# Mutating a nanobody against a helical site on an OmpH family protein

The site on this bacterial OmpH family outer membrane protein posed a problem of mixed chemistry. Its helices set aliphatic and aromatic side chains among amides and charges of both signs, so a binder had to bury nonpolar surface without stranding polar groups. All structures and binding outcomes described here were computed, not measured.

Target sequence: MQKKKDAMQQKLDERQSKLVQFKKELDKQSMMLSMDAKEDKAKEFERQRREFKYFYDDLVQQMRKTELEAKKKLVRELEKVISKIGKEGKYDLILERRTSGIMHYSKALDITDEVTKAYDRSKQ

Starting nanobody (VHH): QVQLQESGGGLVQAGGSLRLSCAASGRTSSLIAMGWFRQAPGKEREFVAAITLAFGSPKYVDSVKGRFTISRDNSKNTVYLEMNSLKPEDTAVYYCGAIDSYLFNLNDPSNYGYWGQGTQVTVSS

Predicted structure:
């Protein structure tokens, strides 16, 4: 996950460098430009800035989609592990504590560590 | 439009640890990066660490690499600076800054459009 984030950040950095360079050249030339030329350059800078914003937002959205798919995969893998534990331990019901509306339970019924260990073994 | 509030500063012995926090409020959805700078008496404000908010990519000044860690929370409105193995040379007022422009260099203070009021960190020998 972090390698993919680093690669996306590198793409942003490369494209941002081009926009920064354009702005530097515009500022350097601004004293020598007519009012019409300043307006034309400002419009072009705003166009490039908007294109970079879309590029930035698109990369952020791609990353969020990738994270969601990874989370869904993790949930599906955990469901398989939990189902196996439920069958082997002959549990009638297994609930996730935070989302199930449980207001009290015995700590002896908490199988979180067993599930974590089983999941880790399934990933070797 | 954006307000930054630092916290977590204080007095600590050399070798100790502190955790600075910077909470952003206001129009925070426009923020691209946040960072930490520090200013010792008689010196210019110097870059310490910064992080991009979308992908969490950190940057550090060399003198703090391996000792300081910058991170952000899931909301991307708060950044943290975990400072370990503190030295007397780390004594300064630490400022949180934020960038809301796509044109930036993380270690250039002129690229930061918003600043907090600062929090004092004092490391005694």
């Amino acid at each position: 996950m972090q390698k993919k984030k680093d690669a996306m950040q590198q793409k942003l950095d490369e494209r941002q460098s081009k926009l920064v360079q354009f702005k530097k050249e515009l500022d350097k030339q601004s004293m020598m430009l007519s009012m019409d030329a300043k307006e034309d350059k400002a419009k072009e800078f705003e166009r490039q800035r908007r294109e970079f914003k879309y590029f930035y937002d698109d990369l952020v959205q791609q990353m969020r989609k990738t994270e969601l798919e990874a989370k869904k995969k993790l949930v599906r893998e955990l469901e398989k592990v939990i189902s196996k534990i439920g069958k082997e331990g002959k549990y009638d019901l297994i609930l996730e504590r935070r989302t199930s509306g449980i207001m009290h339970y015995s700590k002896a019924l908490d199988i979180t560590d067993e599930v974590t260990k089983a999941y880790d073994r399934s990933k070797q | 439009q954006v307000q930054l509030q630092e916290s977590g500063g204080g007095l600590v012995q050399a070798g100790g640890s502190l955790r600075l926090s910077c909470a952003a409020s206001g129009r925070t959805s426009s923020l691209i990066a946040m960072g930490w700078f520090r200013q010792a008496p008689g010196k210019e404000r110097e870059f310490v660490a910064a992080i991009t908010l979308a992908f969490g990519s950190p940057k550090y000044v060399d003198s703090v690499k391996g000792r300081f860690t910058i991170s952000r929370d899931n909301s991307k409105n708060t950044v943290y600076l975990e400072m370990n193995s503190l030295k007397p040379e780390d004594t300064a007022v630490y400022y949180c800054g934020a960038i809301d422009s796509y044109l930036f260099n993380l270690n250039d203070p002129s690229n930061y459009g918003y600043w907090g009021q600062g929090t004092q960190v004092t490391v005694s020998s």

Numbering ran sequentially along each chain rather than by an antibody scheme. Mutations always refer to the binder.

## Round 1

Predicted affinity for the variant with p.Thr52His and p.Phe55Gly in CDR2 and p.Leu103Trp and p.Phe104Tyr in CDR3 went down. Neither it nor the starting design could be placed reliably on the target, so contacts offered no explanation.

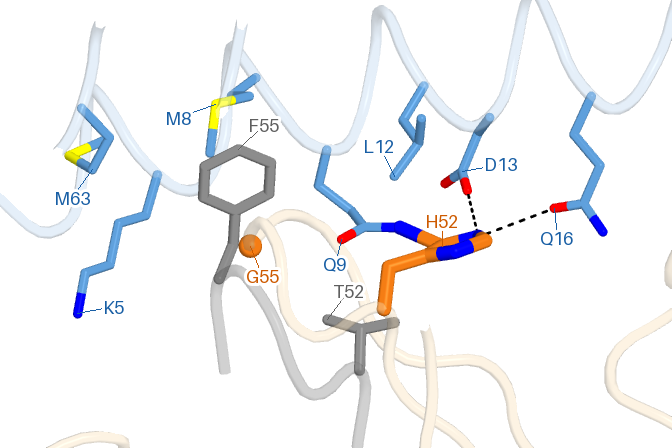
Mutations p.Phe55Gly and p.Thr52His near target Met8, Gln9 and Leu12, with old side chains gray, new ones orange and target residues blue. These views use one predicted model apiece and draw its polar contacts as dashes; the discussion ignores those that don't recur across predictions.

## Round 2

Were the starting design to take on p.Tyr102Ile and p.Phe104Leu, the predicted result would be a loss of binding. Two CDR3 rings became aliphatic side chains, but the binding mode remained unresolved and the cause unclear.

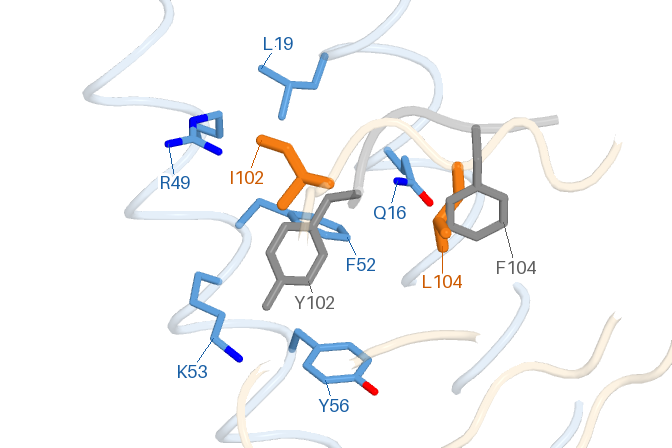
Mutations p.Tyr102Ile and p.Phe104Leu with target Gln16, Phe52 and Tyr56.

## Round 3

Modelled affinity following p.Ile32Lys in CDR1 increased greatly over the start, and the mutation was kept. A well-defined complex emerged, with Lys32 against target Tyr56. Lysine can plausibly rest its methylenes on a ring while keeping its amine solvated, although one contact hardly explained so large a change.

In this complex, binder Phe55 lay among target Lys5, Met8, Gln9, Leu12, Leu59, Val60 and Met63. Binder Leu103 met a second patch, formed by target Leu19, Phe45, Arg49 and Phe52.

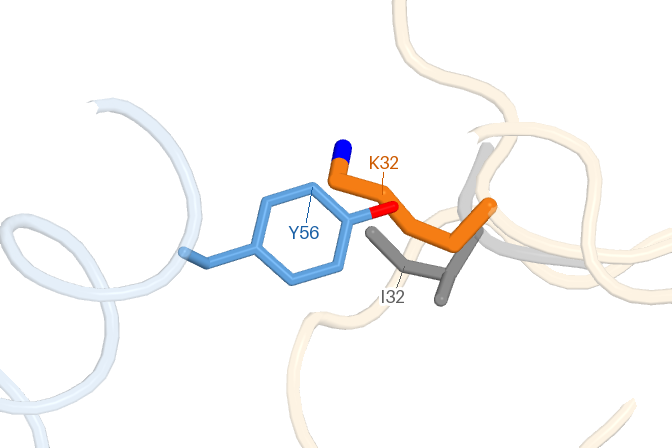
Mutation p.Ile32Lys beside target Tyr56.

## Round 4

Predicted affinity for the variant with p.Phe55Gln, p.Gly56Asp, p.Ser57Thr and p.Leu103Arg fell sharply, and the complex lost definition. Binder Gly56 had made no stable contact, and Ser57 had touched target Gln9. Polar replacements for Phe55 and Leu103, both in largely nonpolar surroundings, were the likelier causes, though neither was isolated.

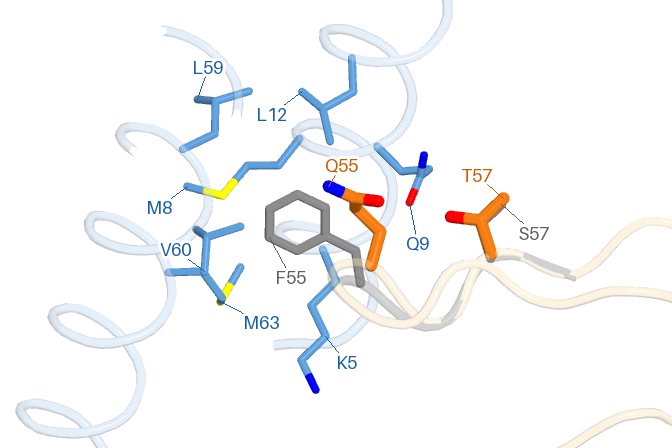
Mutations p.Phe55Gln and p.Ser57Thr laid onto the earlier pose, with target Met8, Gln9 and Leu12.

## Round 5

With p.Phe55Leu and p.Leu103Asp, the expected result was a large loss of binding. Again no dependable pose remained. Leucine preserved hydrophobicity at position 55 but offered less surface, while aspartate brought a charge to the patch around target Leu19 and Phe52. Either could have been responsible.

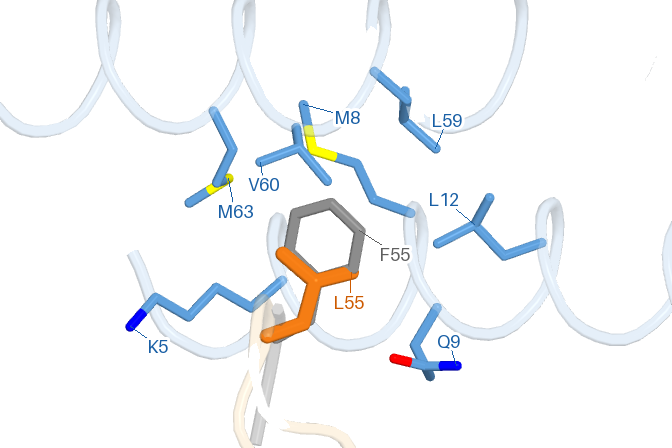
Mutation p.Phe55Leu among target Met8, Leu12, Val60 and Met63.

## Round 6

Computed affinity following p.Thr52Leu, p.Lys59Arg, p.Ser101Asp and p.Leu103Ile increased relative to the best design so far, and all four were carried forward. Binder Arg59 formed a salt bridge with target Asp13, and binder Asp101 another with target Arg49, where neither predecessor had held a contact. Leu52 gave up threonine's hydrogen bond to target Gln9 but still leaned on it. Ile103 exchanged target Phe45 for Val20 and kept the rest of its patch. The charge pairs were a plausible source of the gain, but this round could not apportion credit.

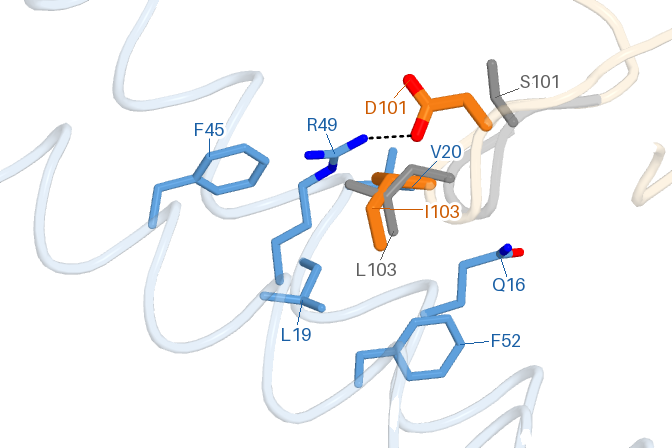
Mutations p.Leu103Ile and p.Ser101Asp with target Leu19, Val20, Arg49 and Phe52.

## Round 7

Predicted affinity for the variant with p.Asn107Ala and p.Asn111Asp stayed about the same, and the pair was not adopted. Neither CDR3 position engaged the target consistently before or after.

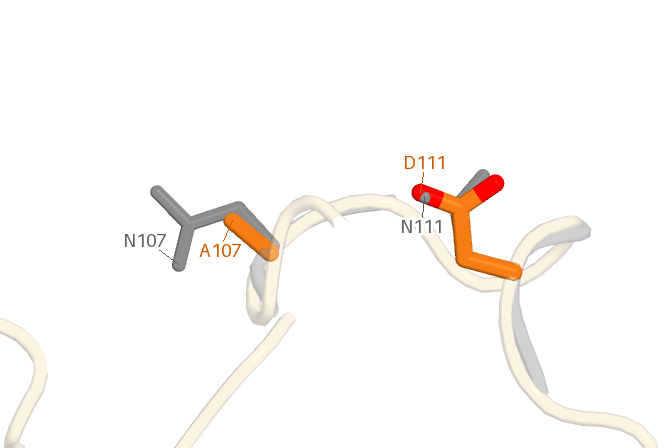
Mutations p.Asn107Ala and p.Asn111Asp, with no target residue close enough to draw.

## Round 8

Reverting through p.Arg59Lys produced a large loss of modelled binding. The salt bridge to target Asp13 disappeared, as did the contact between binder Ala54 and target Tyr56. This single mutation showed that positive charge alone was insufficient. Arginine's longer reach and ability to donate paired hydrogen bonds probably suited the carboxylate better.

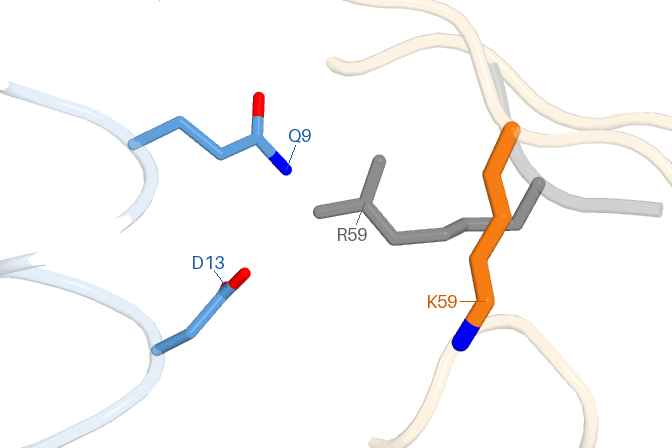
Mutation p.Arg59Lys near target Gln9 and Asp13.

## Round 9

Expected affinity following p.Leu52Phe, p.Ala54Leu, p.Ser57Arg and p.Phe104Tyr decreased steeply. Phe52 of the binder kept the contact with target Gln9, Leu54 added target Val60, and Arg57 gained a salt bridge to target Asp6. However, Tyr104 only grazed target Gln16 and Val20, whereas phenylalanine had rested against Gln16. Binder Phe55 also lost target Val60, and binder Tyr102 its packing against target Asp57. The added bulk may have displaced contacts worth more than the new ones.

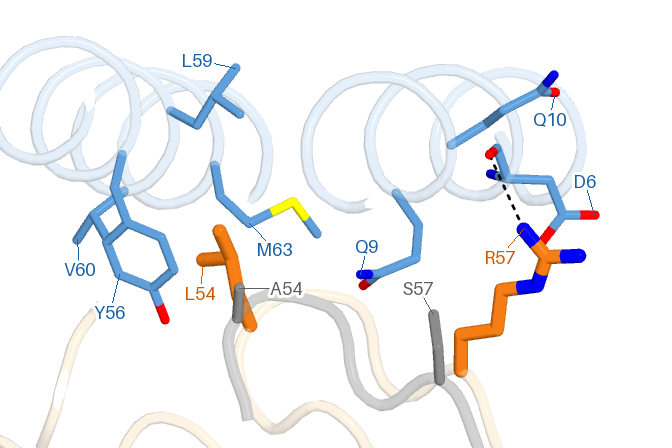
Mutations p.Ala54Leu and p.Ser57Arg with target Asp6, Tyr56 and Val60.

## Round 10

Predicted affinity for the variant with p.Phe55Tyr, p.Arg59Trp, p.Asp101Asn and p.Ile103Phe dropped markedly, and its placement became uncertain. The mutations removed the binder's charge from both salt bridges and enlarged the side chains at both nonpolar patches. Tyrosine's hydroxyl could therefore not be judged separately.

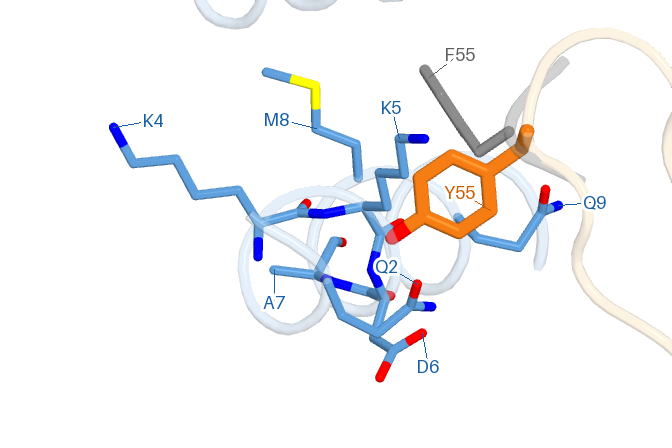
Mutation p.Phe55Tyr laid onto the earlier pose, with target Lys5, Met8 and Gln9.

## Round 11

Introducing p.Phe55Val and p.Phe104Met led to a large predicted loss of binding. No reliable complex was obtained. Valine was probably too short to span target Met8, Leu12 and Met63, though losing the ring beside target Gln16 may also have contributed.

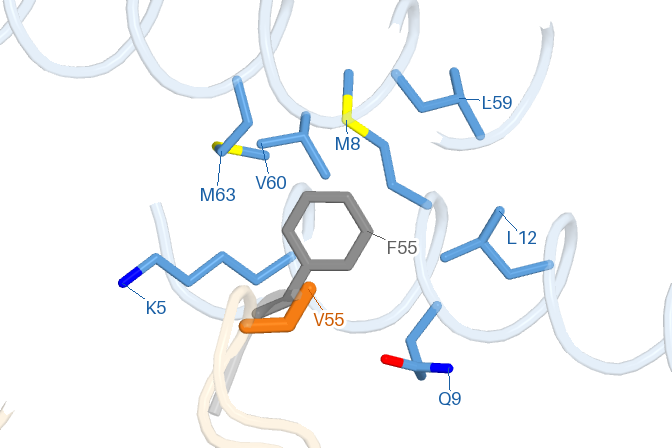
Mutation p.Phe55Val laid onto the earlier pose, with target Met8, Leu12 and Met63.

## Round 12

Computed affinity following p.Phe55Glu decreased greatly. This mutation alone was enough to erase the defined pose. A carboxylate is costly to desolvate among methionines and leucines, and nearby target Lys5 evidently did not compensate. Together with the earlier variants, this suggested a need for a large, fully nonpolar side chain.

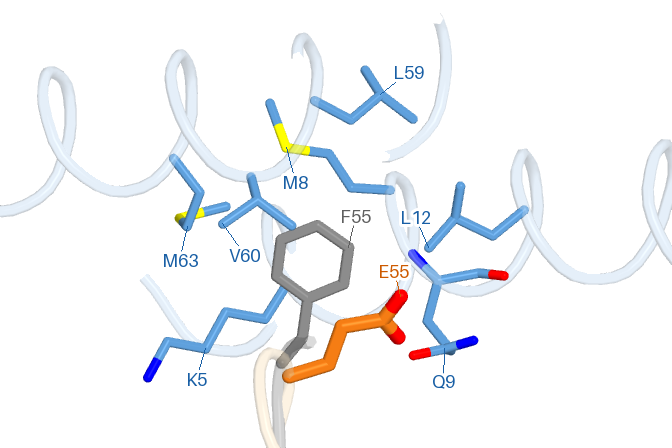
Mutation p.Phe55Glu laid onto the earlier pose, with target Lys5, Met8, Leu12 and Met63.

## Round 13

Predicted affinity for the variant with p.Leu106Glu and p.Asn107Ala went up, and both were retained. Neither position held a lasting target contact in either design, so the interface did not explain the gain. Ala107 had been part of a neutral pair in round 7, which hinted at a role for Glu106 without isolating it.

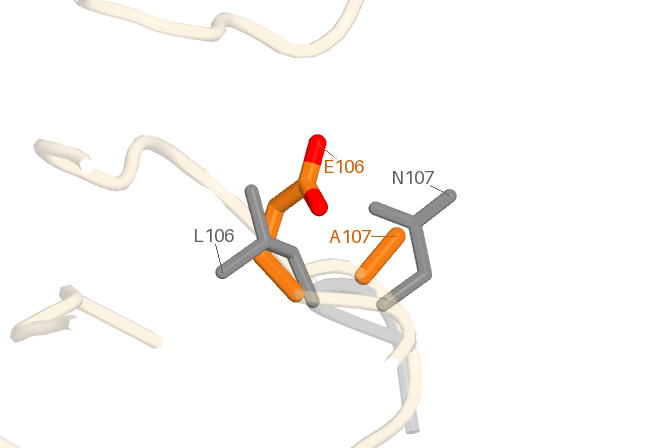
Mutations p.Leu106Glu and p.Asn107Ala, with no target residue close enough to draw.

## Round 14

Were the best design so far to take on p.Ala54Lys, the modelled result would be weaker binding. Lysine kept alanine's contact with target Tyr56 and reached Val60, but brought its charge close to target Arg64. Binder Ile103 also traded target Phe52 for Phe45. Repulsion may have contributed, as may bulk, since Leu54 had also appeared in a less favored variant.

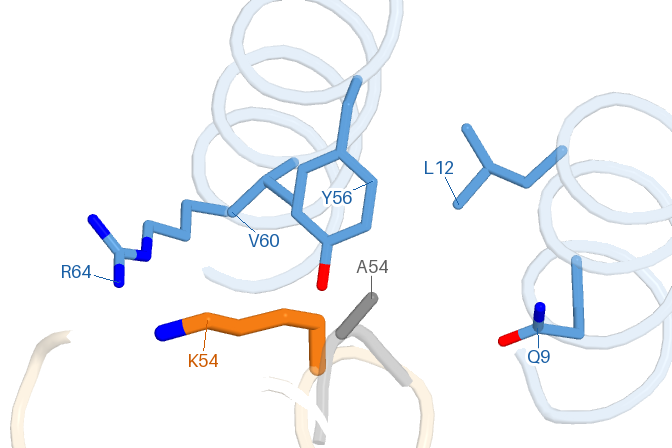
Mutation p.Ala54Lys with target Tyr56, Val60 and Arg64.

## Round 15

Expected affinity following p.Ser57Asp was roughly maintained, and serine stayed. Aspartate preserved the contact with target Gln9 while approaching the like charges of target Asp6 and Asp13. Solvent may have screened the repulsion.

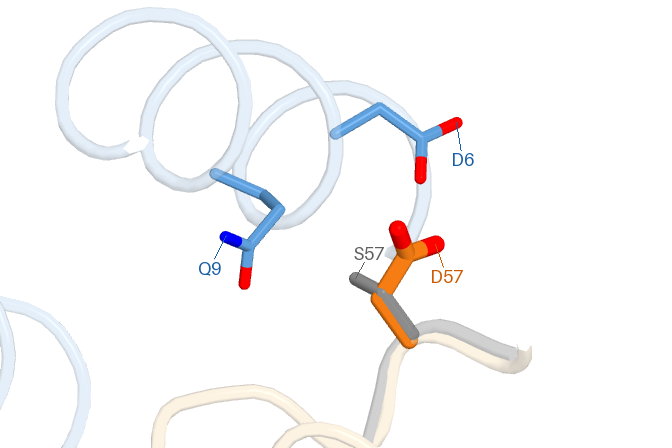
Mutation p.Ser57Asp near target Asp6 and Gln9.

## Round 16

Predicted affinity for the p.Ser57Thr variant was essentially unchanged, and it was not adopted. Threonine touched target Gln9 as serine had, which suggested that this mutation was not the main liability in round 4.

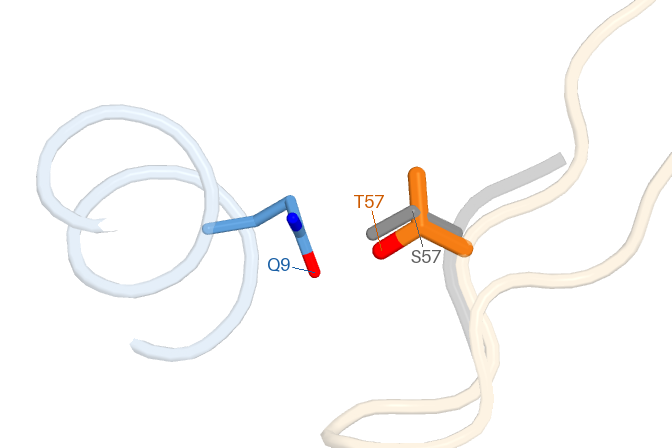
Mutation p.Ser57Thr beside target Gln9.

## The best design and what the target favored

The best design came from round 13 and had a confidently modelled interface, with predicted binding far above the start. It carried p.Ile32Lys, p.Thr52Leu, p.Lys59Arg, p.Ser101Asp, p.Leu103Ile, p.Leu106Glu and p.Asn107Ala.

Final sequence: QVQLQESGGGLVQAGGSLRLSCAASGRTSSLKAMGWFRQAPGKEREFVAAILLAFGSPRYVDSVKGRFTISRDNSKNTVYLEMNSLKPEDTAVYYCGAIDDYIFNEADPSNYGYWGQGTQVTVSS

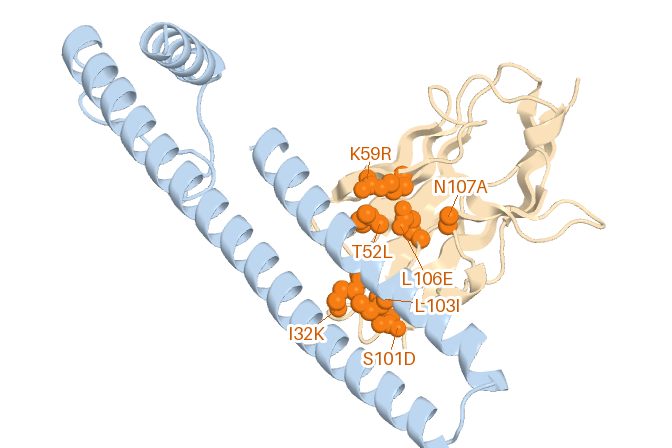
The final complex, with the target pale blue, the binder pale orange and side chains that differ from the start as orange spheres.

The predictions favored two nonpolar anchors: binder Phe55 among target Met8, Leu12, Leu59, Val60 and Met63, and a branched aliphatic residue at binder position 103 against target Leu19 and Phe52. Between them, binder Lys32, Ala54 and Tyr102 contacted target Tyr56. Tyr102 also lay against target Phe52 and Lys53 and hydrogen-bonded to Asp57 and, through a backbone interaction, to Gln16, which binder Phe104 also touched. The favored charge pairs were binder Arg59, specifically arginine, with target Asp13, and binder Asp101 with target Arg49.

Binder position 57 tolerated small polar side chains. The predictions argued against replacing Phe55, shortening Arg59 to lysine or putting a long cationic side chain at position 54. Less conclusively, they disfavored charge or aromatic bulk at position 103 and crowding CDR2 with larger residues.